Mutating a minibinder against a Niastella helix-turn-helix domain protein

The target is a helix-turn-helix domain protein from Niastella.

Target sequence: MDSQKYTQLLEQFGKRFKQVRKEKGKTQLDIEVATGINNGDISRIENGKTNIEFITIAKLAEVLDVEMVELFHFETSISKKEKGSVQVNRTAKKKE

Starting binder sequence: MYEELRKYLKKKLIKKYGKDAEENFEDAWDAVMMLLGPGEEISDELMEQIATIIFLLFVELSQQ

This is the structural model for those sequences.
């Protein structure tokens, strides 16, 4: 896999993590207090500027009270293709 | 261990989406392996989530 594709995936992860964090009403400082991850590193994660490991992702998911897989339901899978068609596509994709 | 999971997921995705899915699967697999880091031990629970995460990354890459 070329590094550009991996960087794009890290950017999508960062956007999704930020989205979920905001939905849960958590600040970057709240995440730092709960995880011990430096606030600057949390910002870099949200902007896709740093590599991340699954053990870190699991900690972030725990703090946000979501399953780790929720942090991989990227915006493009959910909303950018806002519909020529009905919401059925969203439900069907989730079941597969 | 990882090789068996890889073979299973690859076979499943190619069967469902055709041979054109192979490149996006390999990229999704490589991304997950980079997230694991060297020497990481994986619980059975994490392993199940990894399979789902590989699929979600595959879908994202397939929309590019």
């Amino acid at each position: 896999m070329d590094s550009q594709k991996y960087t794009q995936l890290l950017e999508q992860f960062g956007k999704r993590f930020k989205q979920v964090r905001k939905e849960k009403g958590k600040t970057q400082l709240d995440i730092e207090v709960a995880t011990g991850i430096n606030n600057g590193d949390i910002s870099r994660i949200e902007n896709g500027k740093t590599n991340i490991e699954f053990i870190t992702i699991a900690k972030l998911a725990e703090v946000l009270d979501v399953e780790m897989v929720e942090l991989f339901h990227f915006e493009t899978s959910i909303s950018k293709k806002e519909k020529g068609s009905v919401q059925v596509n969203r439900t069907a994709k989730k079941k597969e | 261990m990882y090789e068996e999971l890889r073979k299973y997921l690859k076979k499943k995705l190619i069967k469902k989406y055709g041979k054109d899915a192979e490149e996006n699967f390999e990229d999704a697999w490589d991304a997950v392996m980079m997230l694991l880091g060297p020497g990481e031990e994986i619980s059975d629970e994490l392993m199940e989530q990894i399979a789902t995460i590989i699929f979600l990354l595959f879908v994202e890459l397939s929309q590019q």

All the complexes here are modeled, and the binding outcomes are predictions drawn from them, not measurements.

Step 1 makes the binder mutations E23Y and E60K. E23, in helix 2, forms a salt bridge with target K5, while E60, in helix 3, rests against target F74 and hydrogen bonds to T76. With this pair, predicted association with the target seems to deteriorate sharply, so the starting design remains the parent sequence. The binder finds no reliable placement. Losing a negative charge beside target K5 may contribute, but the mutations can't be judged separately.

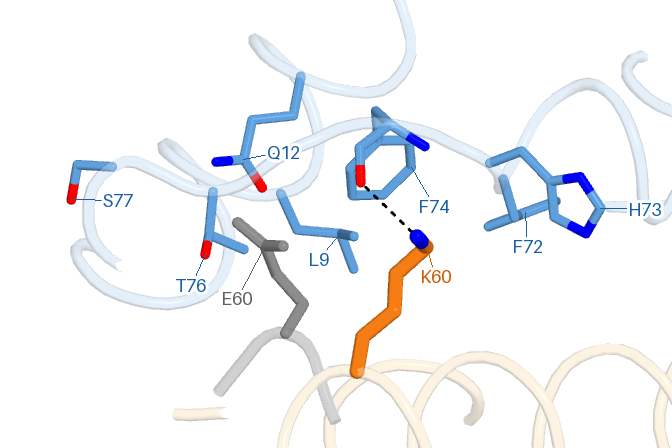
E60K, with the old side chain in gray, the new one in orange, and target residues including F74 and T76 in blue. In every panel, a dashed line is a polar contact in that particular model; the discussion ignores those that don't recur across predictions.

Step 2 is Q49E, in helix 3, where the glutamine touches target M68 and V69. With Q49E applied, modeled binding is roughly maintained, and the parent sequence stays. The glutamate still touches target M68 but sits near the negatively charged E67. Any repulsion there apparently costs little.

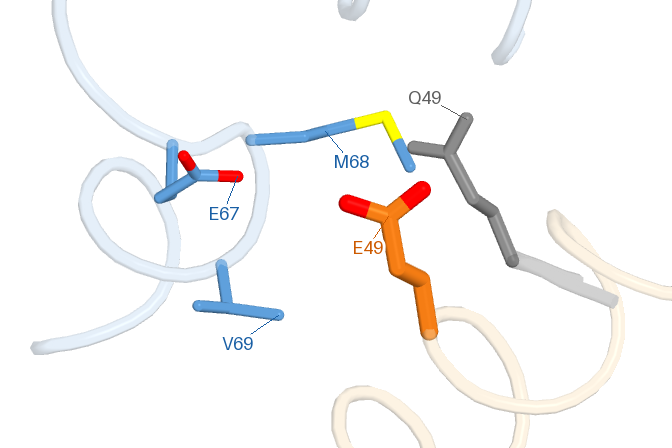
Q49E beside target E67, M68 and V69.

Step 3 is F55H, at a helix 3 position with no consistent target contact. Basically, F55H pushes predicted binding downward, and it is dropped. The histidine doesn't engage the target either, and binder Q49 loses touch with target V69. The effect is probably indirect, perhaps through the binder's own packing.

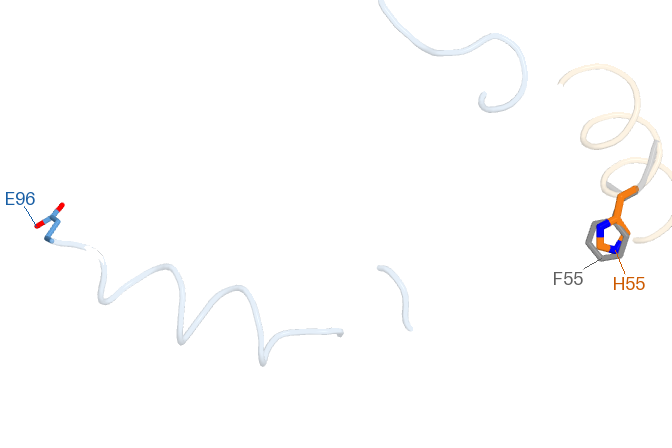
F55H, shown with target E96.

Step 4 combines E26D and L35M in helix 2. E26 has no regular partner, whereas L35 nestles among target I52, F54, I57 and F72 and shares a backbone hydrogen bond with F54. What the pair produces is tighter predicted binding, and both mutations enter the parent sequence. D26 stays off the interface, and M35 keeps the backbone bond and its contacts with target F54 and F72. Binder E60 gains target Q12 and binder Q63 gains target S77, while binder I53 loses target M68. These mixed changes don't reveal which mutation helps.

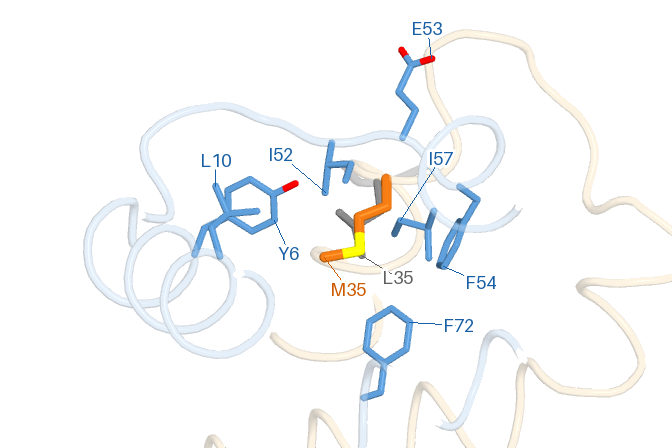
L35M among target I52, F54, I57 and F72.

Step 5 brings I14K, N24H and M35L. I14 in helix 1 and N24 in helix 2 lack lasting target contacts, and M35 lies against target F54 and F72. With these three, computed association seems to deteriorate badly, and none is kept. No dependable complex emerges. Leucine has already been accommodated at 35, so suspicion falls on the other two; a lysine replacing I14 could disturb the fold.

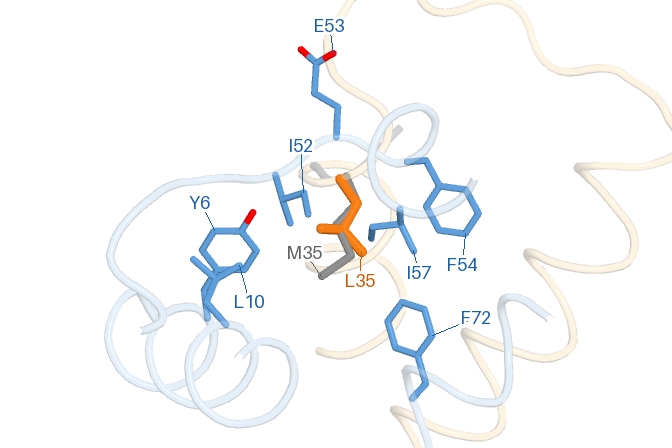
M35L with target I52, F54, I57 and F72.

Step 6 is A31V, in helix 2, where the alanine meets target M1 and Y6. With A31V applied, binding is expected to be reduced, so alanine stays. Valine touches the same residues, binder M35 picks up target I52 and I57, and binder Q63 loses target S77. The contacts don't readily explain the drop, though a beta-branched side chain generally suits a helix less well than alanine.

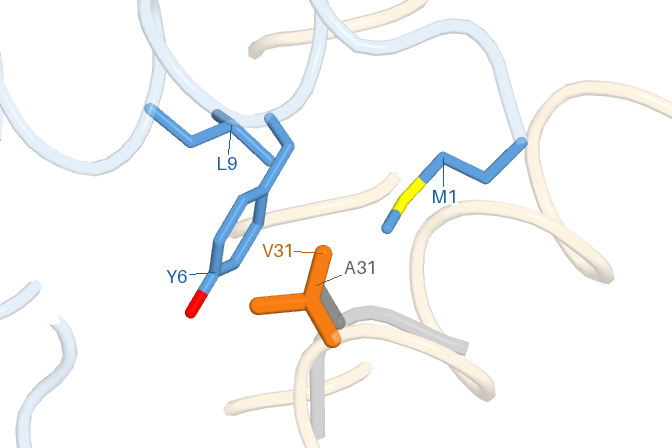
A31V facing target M1, Y6 and L9.

Step 7 tries M35N, L36K and E60R. M35 contacts target F54 and F72, the adjoining loop residue L36 also leans on target F54, and E60 now touches target L9, Q12 and F74. Basically, this set pushes predicted binding far downward and is discarded. The binder can't be placed with confidence. A plausible cause is that polar and charged groups make poor replacements for the hydrophobic cover over target F54.

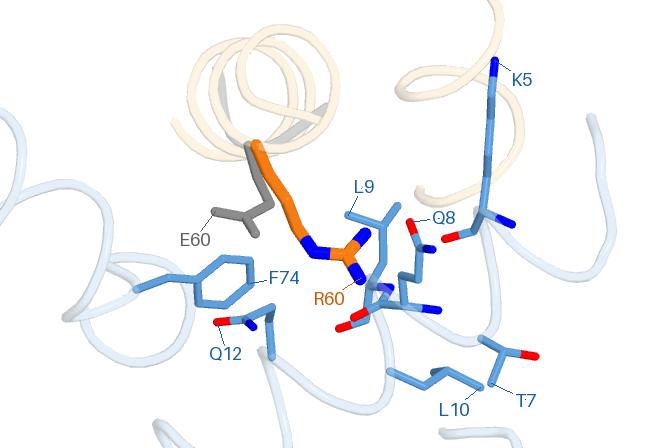
E60R overlaid on the earlier design's pose, near target L9, Q12 and F74.

Step 8 makes E23K, A31D and Q49S. E23 pairs with target K5, A31 faces target M1 and Y6, and Q49 now hydrogen bonds to target E67 and the backbone of V69, which it also lies against. What these produce is much weaker modeled binding, leaving the parent sequence unchanged. There is no trustworthy structure to inspect, but a lysine facing another lysine and an aspartate in a nonpolar spot are both likely liabilities.

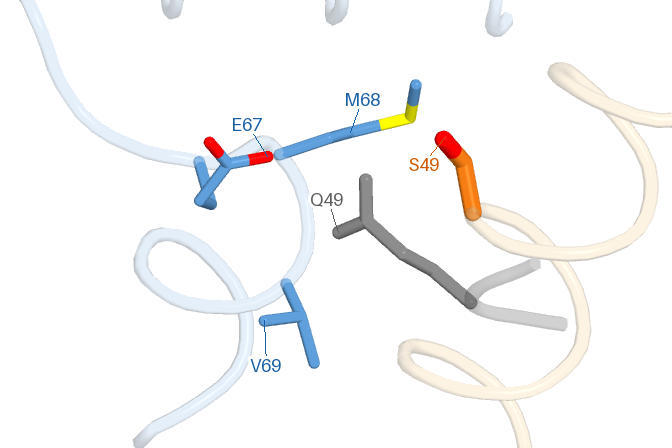
Q49S overlaid on the earlier design's pose, near target E67, M68 and V69.

Step 9 combines M35L, Q49E and I53N. M35 sits on target F54 and F72, Q49 bonds to target E67 and V69, and I53 in helix 3 touches target F54, V69 and F72. With these mutations, predicted association seems to improve, and all three join the parent sequence. The binder shifts on the target. L35 contacts target I52, F54 and F72 with its backbone bond intact, E49 only grazes target V69, and N53 retains target F72.

Elsewhere, binder N24 hydrogen bonds to target K5, binder D27 settles against that same lysine, and binder I42 reaches target F54. In exchange, the binder's E23 salt bridge goes, as do the contacts of its T52 with target V69 and its L56 with target F72. The benefit may come from the new seating as a whole, and no single mutation can claim it.

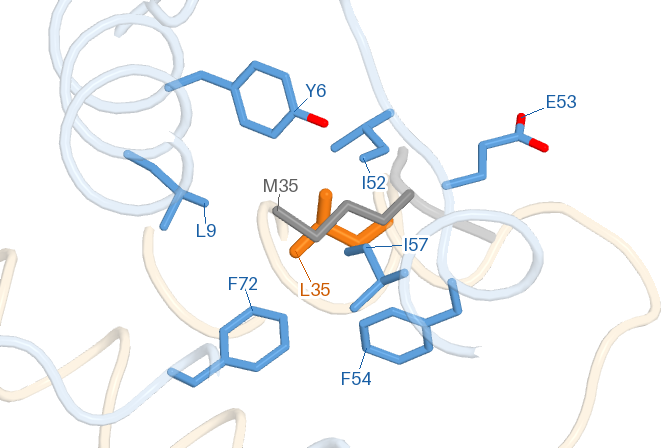
M35L alongside target Y6, I52, F54 and F72.

Step 10 is I50W, in helix 3, where the isoleucine fits against target F54, V69 and F72. With I50W applied, computed binding is reduced, and isoleucine is retained. Tryptophan touches target F54, M68 and F72, but binder L35 loses its packing with target I52 and F54. The large ring probably crowds a patch that the two binder residues share.

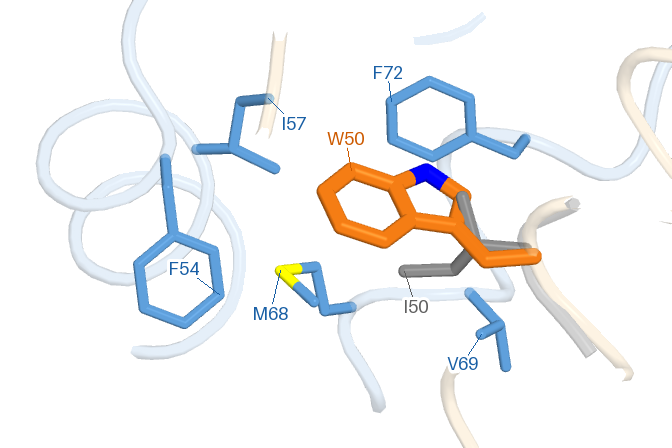
I50W against target F54, M68, V69 and F72.

Step 11 is L57W, further along helix 3, where the leucine contacts target L9, Q12 and F74. Basically, L57W pushes predicted binding nowhere much, and it isn't adopted. Tryptophan has the same partners, suggesting that this site has room for extra bulk but gains little from it.

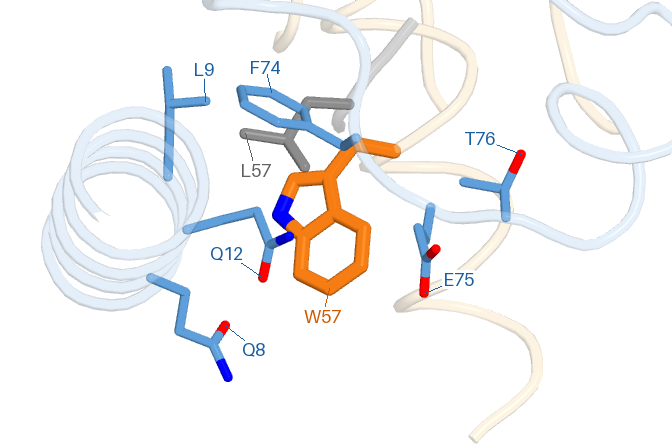
L57W beside target L9, Q12 and F74.

Step 12 is I50Y, again replacing the isoleucine that meets target F54, V69 and F72. What I50Y produces is far weaker predicted binding, so the parent sequence stands. Tyrosine keeps those partners and adds target M68, and binder E23 and D27 gain hydrogen bonds to target K5 and D2, respectively. However, binder N53 comes away from target F72. As with tryptophan, an aromatic ring here seems to displace a neighbor, and added contacts need not mean a better fit.

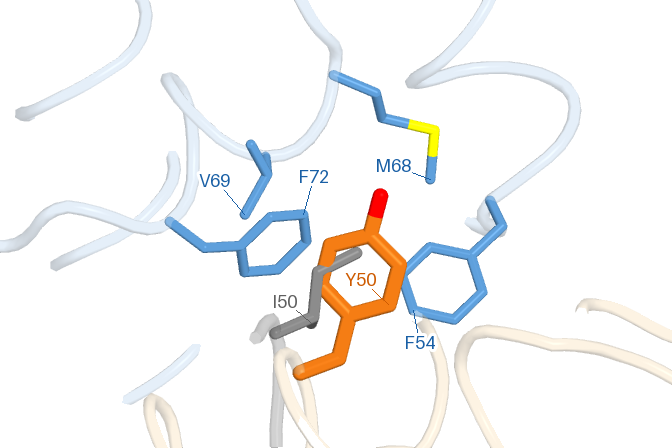
I50Y against target F54, M68, V69 and F72.

Step 13 puts I50D, L57F and L61I into helix 3. I50 occupies the patch around target F54, L57 touches target L9, Q12 and F74, and L61 meets target Q8. With this trio, modeled association seems to deteriorate severely, and it is set aside. No convincing bound arrangement appears. Burying a charge at 50 is the likeliest problem, especially as 57 tolerates an aromatic ring, though this step doesn't isolate it.

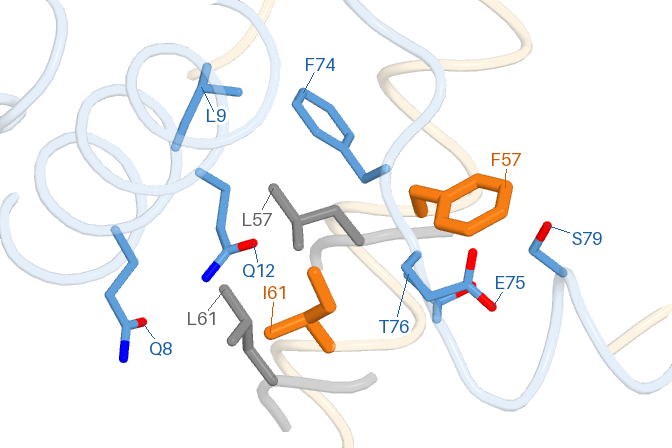
L57F and L61I overlaid on the earlier design's pose, near target Q8, L9, Q12 and F74.

Step 14 makes I42L, F58D and E60N. Loop residue I42 touches target F54, F58 in helix 3 lies on target K5 and L9, and E60 now contacts target T76 and hydrogen bonds to S77. With these applied, predicted binding is greatly reduced, and none carries forward. The binder's position becomes uncertain. Trading a phenyl ring for a carboxylate beside target L9 could be responsible, although the other mutations may contribute.

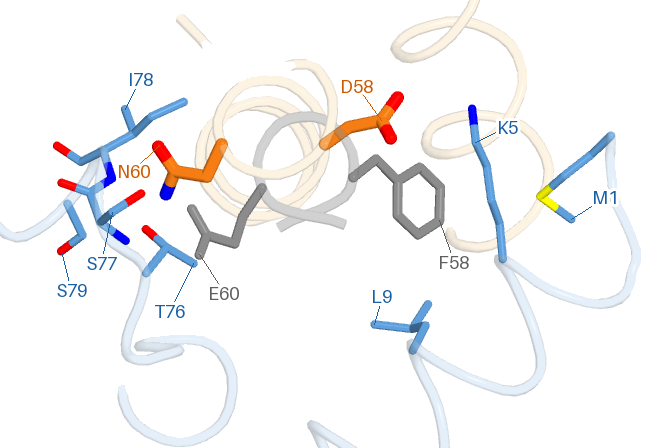
E60N and F58D overlaid on the earlier design's pose, near target K5, L9, T76 and S77.

Step 15 tries Y17D, D27M and N53W. Y17 in helix 1 has no stable target contact, D27 in helix 2 touches target M1 and forms a salt bridge with K5, and N53 meets target F72. Basically, the combination pushes computed binding steeply downward and is dropped. Without a credible complex, the lost salt bridge, crowding at 53 and a disturbed helix 1 all remain possible reasons.

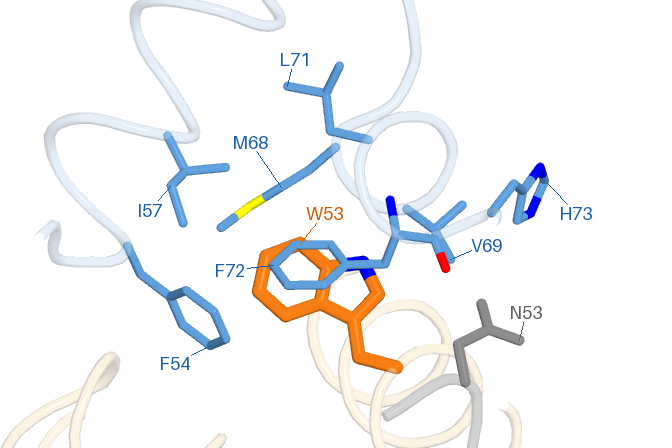
N53W overlaid on the earlier design's pose, near target F54, V69 and F72.

Step 16 is E60Q. The glutamate lies against target T76 and S77, hydrogen bonding to the serine's backbone and side chain. What E60Q produces is essentially unaltered predicted binding, and the parent sequence is retained. Glutamine keeps only target T76, which suggests that the charge and those hydrogen bonds add little.

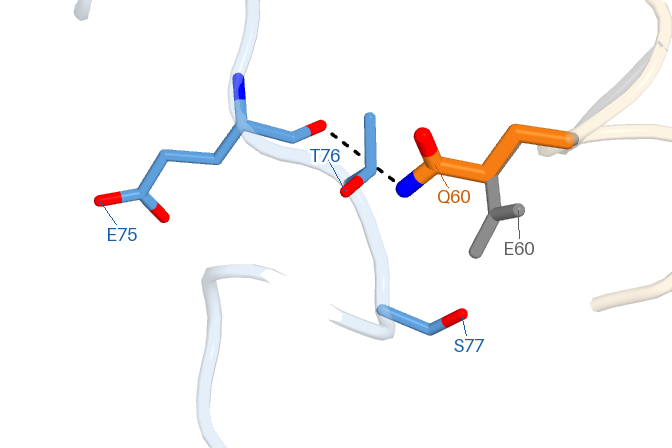
E60Q near target E75, T76 and S77, with the old binder overlaid on the new pose.

Step 17 pairs A31F and M34D, at helix 2 positions that both touch target Y6. With these two, predicted association seems to deteriorate greatly, and neither is kept. F31 reaches target M1, Y6 and L9, and binder L35 gains target I57, but D34 hardly brushes target M1 and Y6. Stripping the methionine from that tyrosine may be costly, and so may added bulk at 31, in line with A31V.

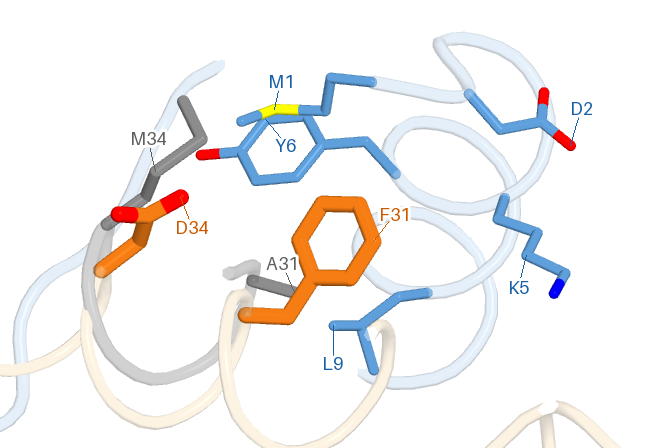
A31F and M34D facing target M1, Y6 and L9.

Step 18 is E60W, replacing the glutamate that touches target T76 and bonds to S77. With E60W applied, modeled binding is enhanced, and the mutation enters the parent sequence. Tryptophan rests against target T76 alone. Glutamine has that same partner without the gain, so the contacts don't settle the reason, though the broad ring may cover the threonine more fully.

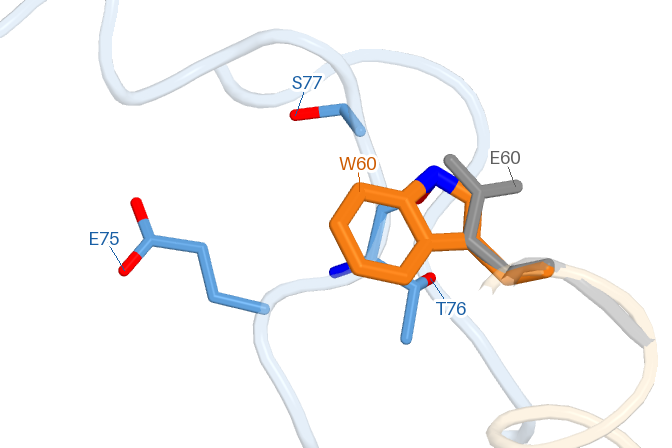
E60W near target E75, T76 and S77, with the old binder overlaid on the new pose.

The best design overall comes from step 18. It differs from the start by E26D, Q49E, I53N and E60W, is predicted to bind far better, and has a confidently modeled interface.

Final binder sequence: MYEELRKYLKKKLIKKYGKDAEENFDDAWDAVMMLLGPGEEISDELMEEIATNIFLLFVWLSQQ

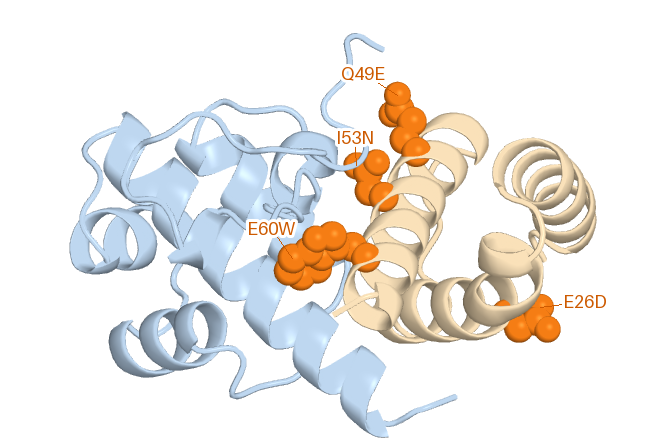
The whole final complex, with the target in pale blue, the binder in pale orange, and side chains that differ from the start as orange spheres.

The predictions favor a binder that covers the hydrophobic patch around target F54, M68, V69 and F72 with medium-sized aliphatic side chains, here binder V32, L35, L36, I42, L46 and I50. Position 35 accepts leucine or methionine, each keeping the backbone bond to target F54, while 50 prefers isoleucine to the aromatics tried. Nearby, binder N53 and E49 do well in combination with L35.

Around target Y6 and L9, the models favor nonpolar partners such as binder M34, I54, L57 and F58, with a small alanine at 31. Target K5 is met by a salt bridge from binder D27 and a hydrogen bond from binder N24, and target T76 by tryptophan at 60. What the predictions discourage is extra bulk at 31 or 50 and, on the less certain evidence of combined mutations, charges at hydrophobic interface positions. They also argue for care with hydrophobic residues off the interface, such as binder F55, which may support the surface that meets the target.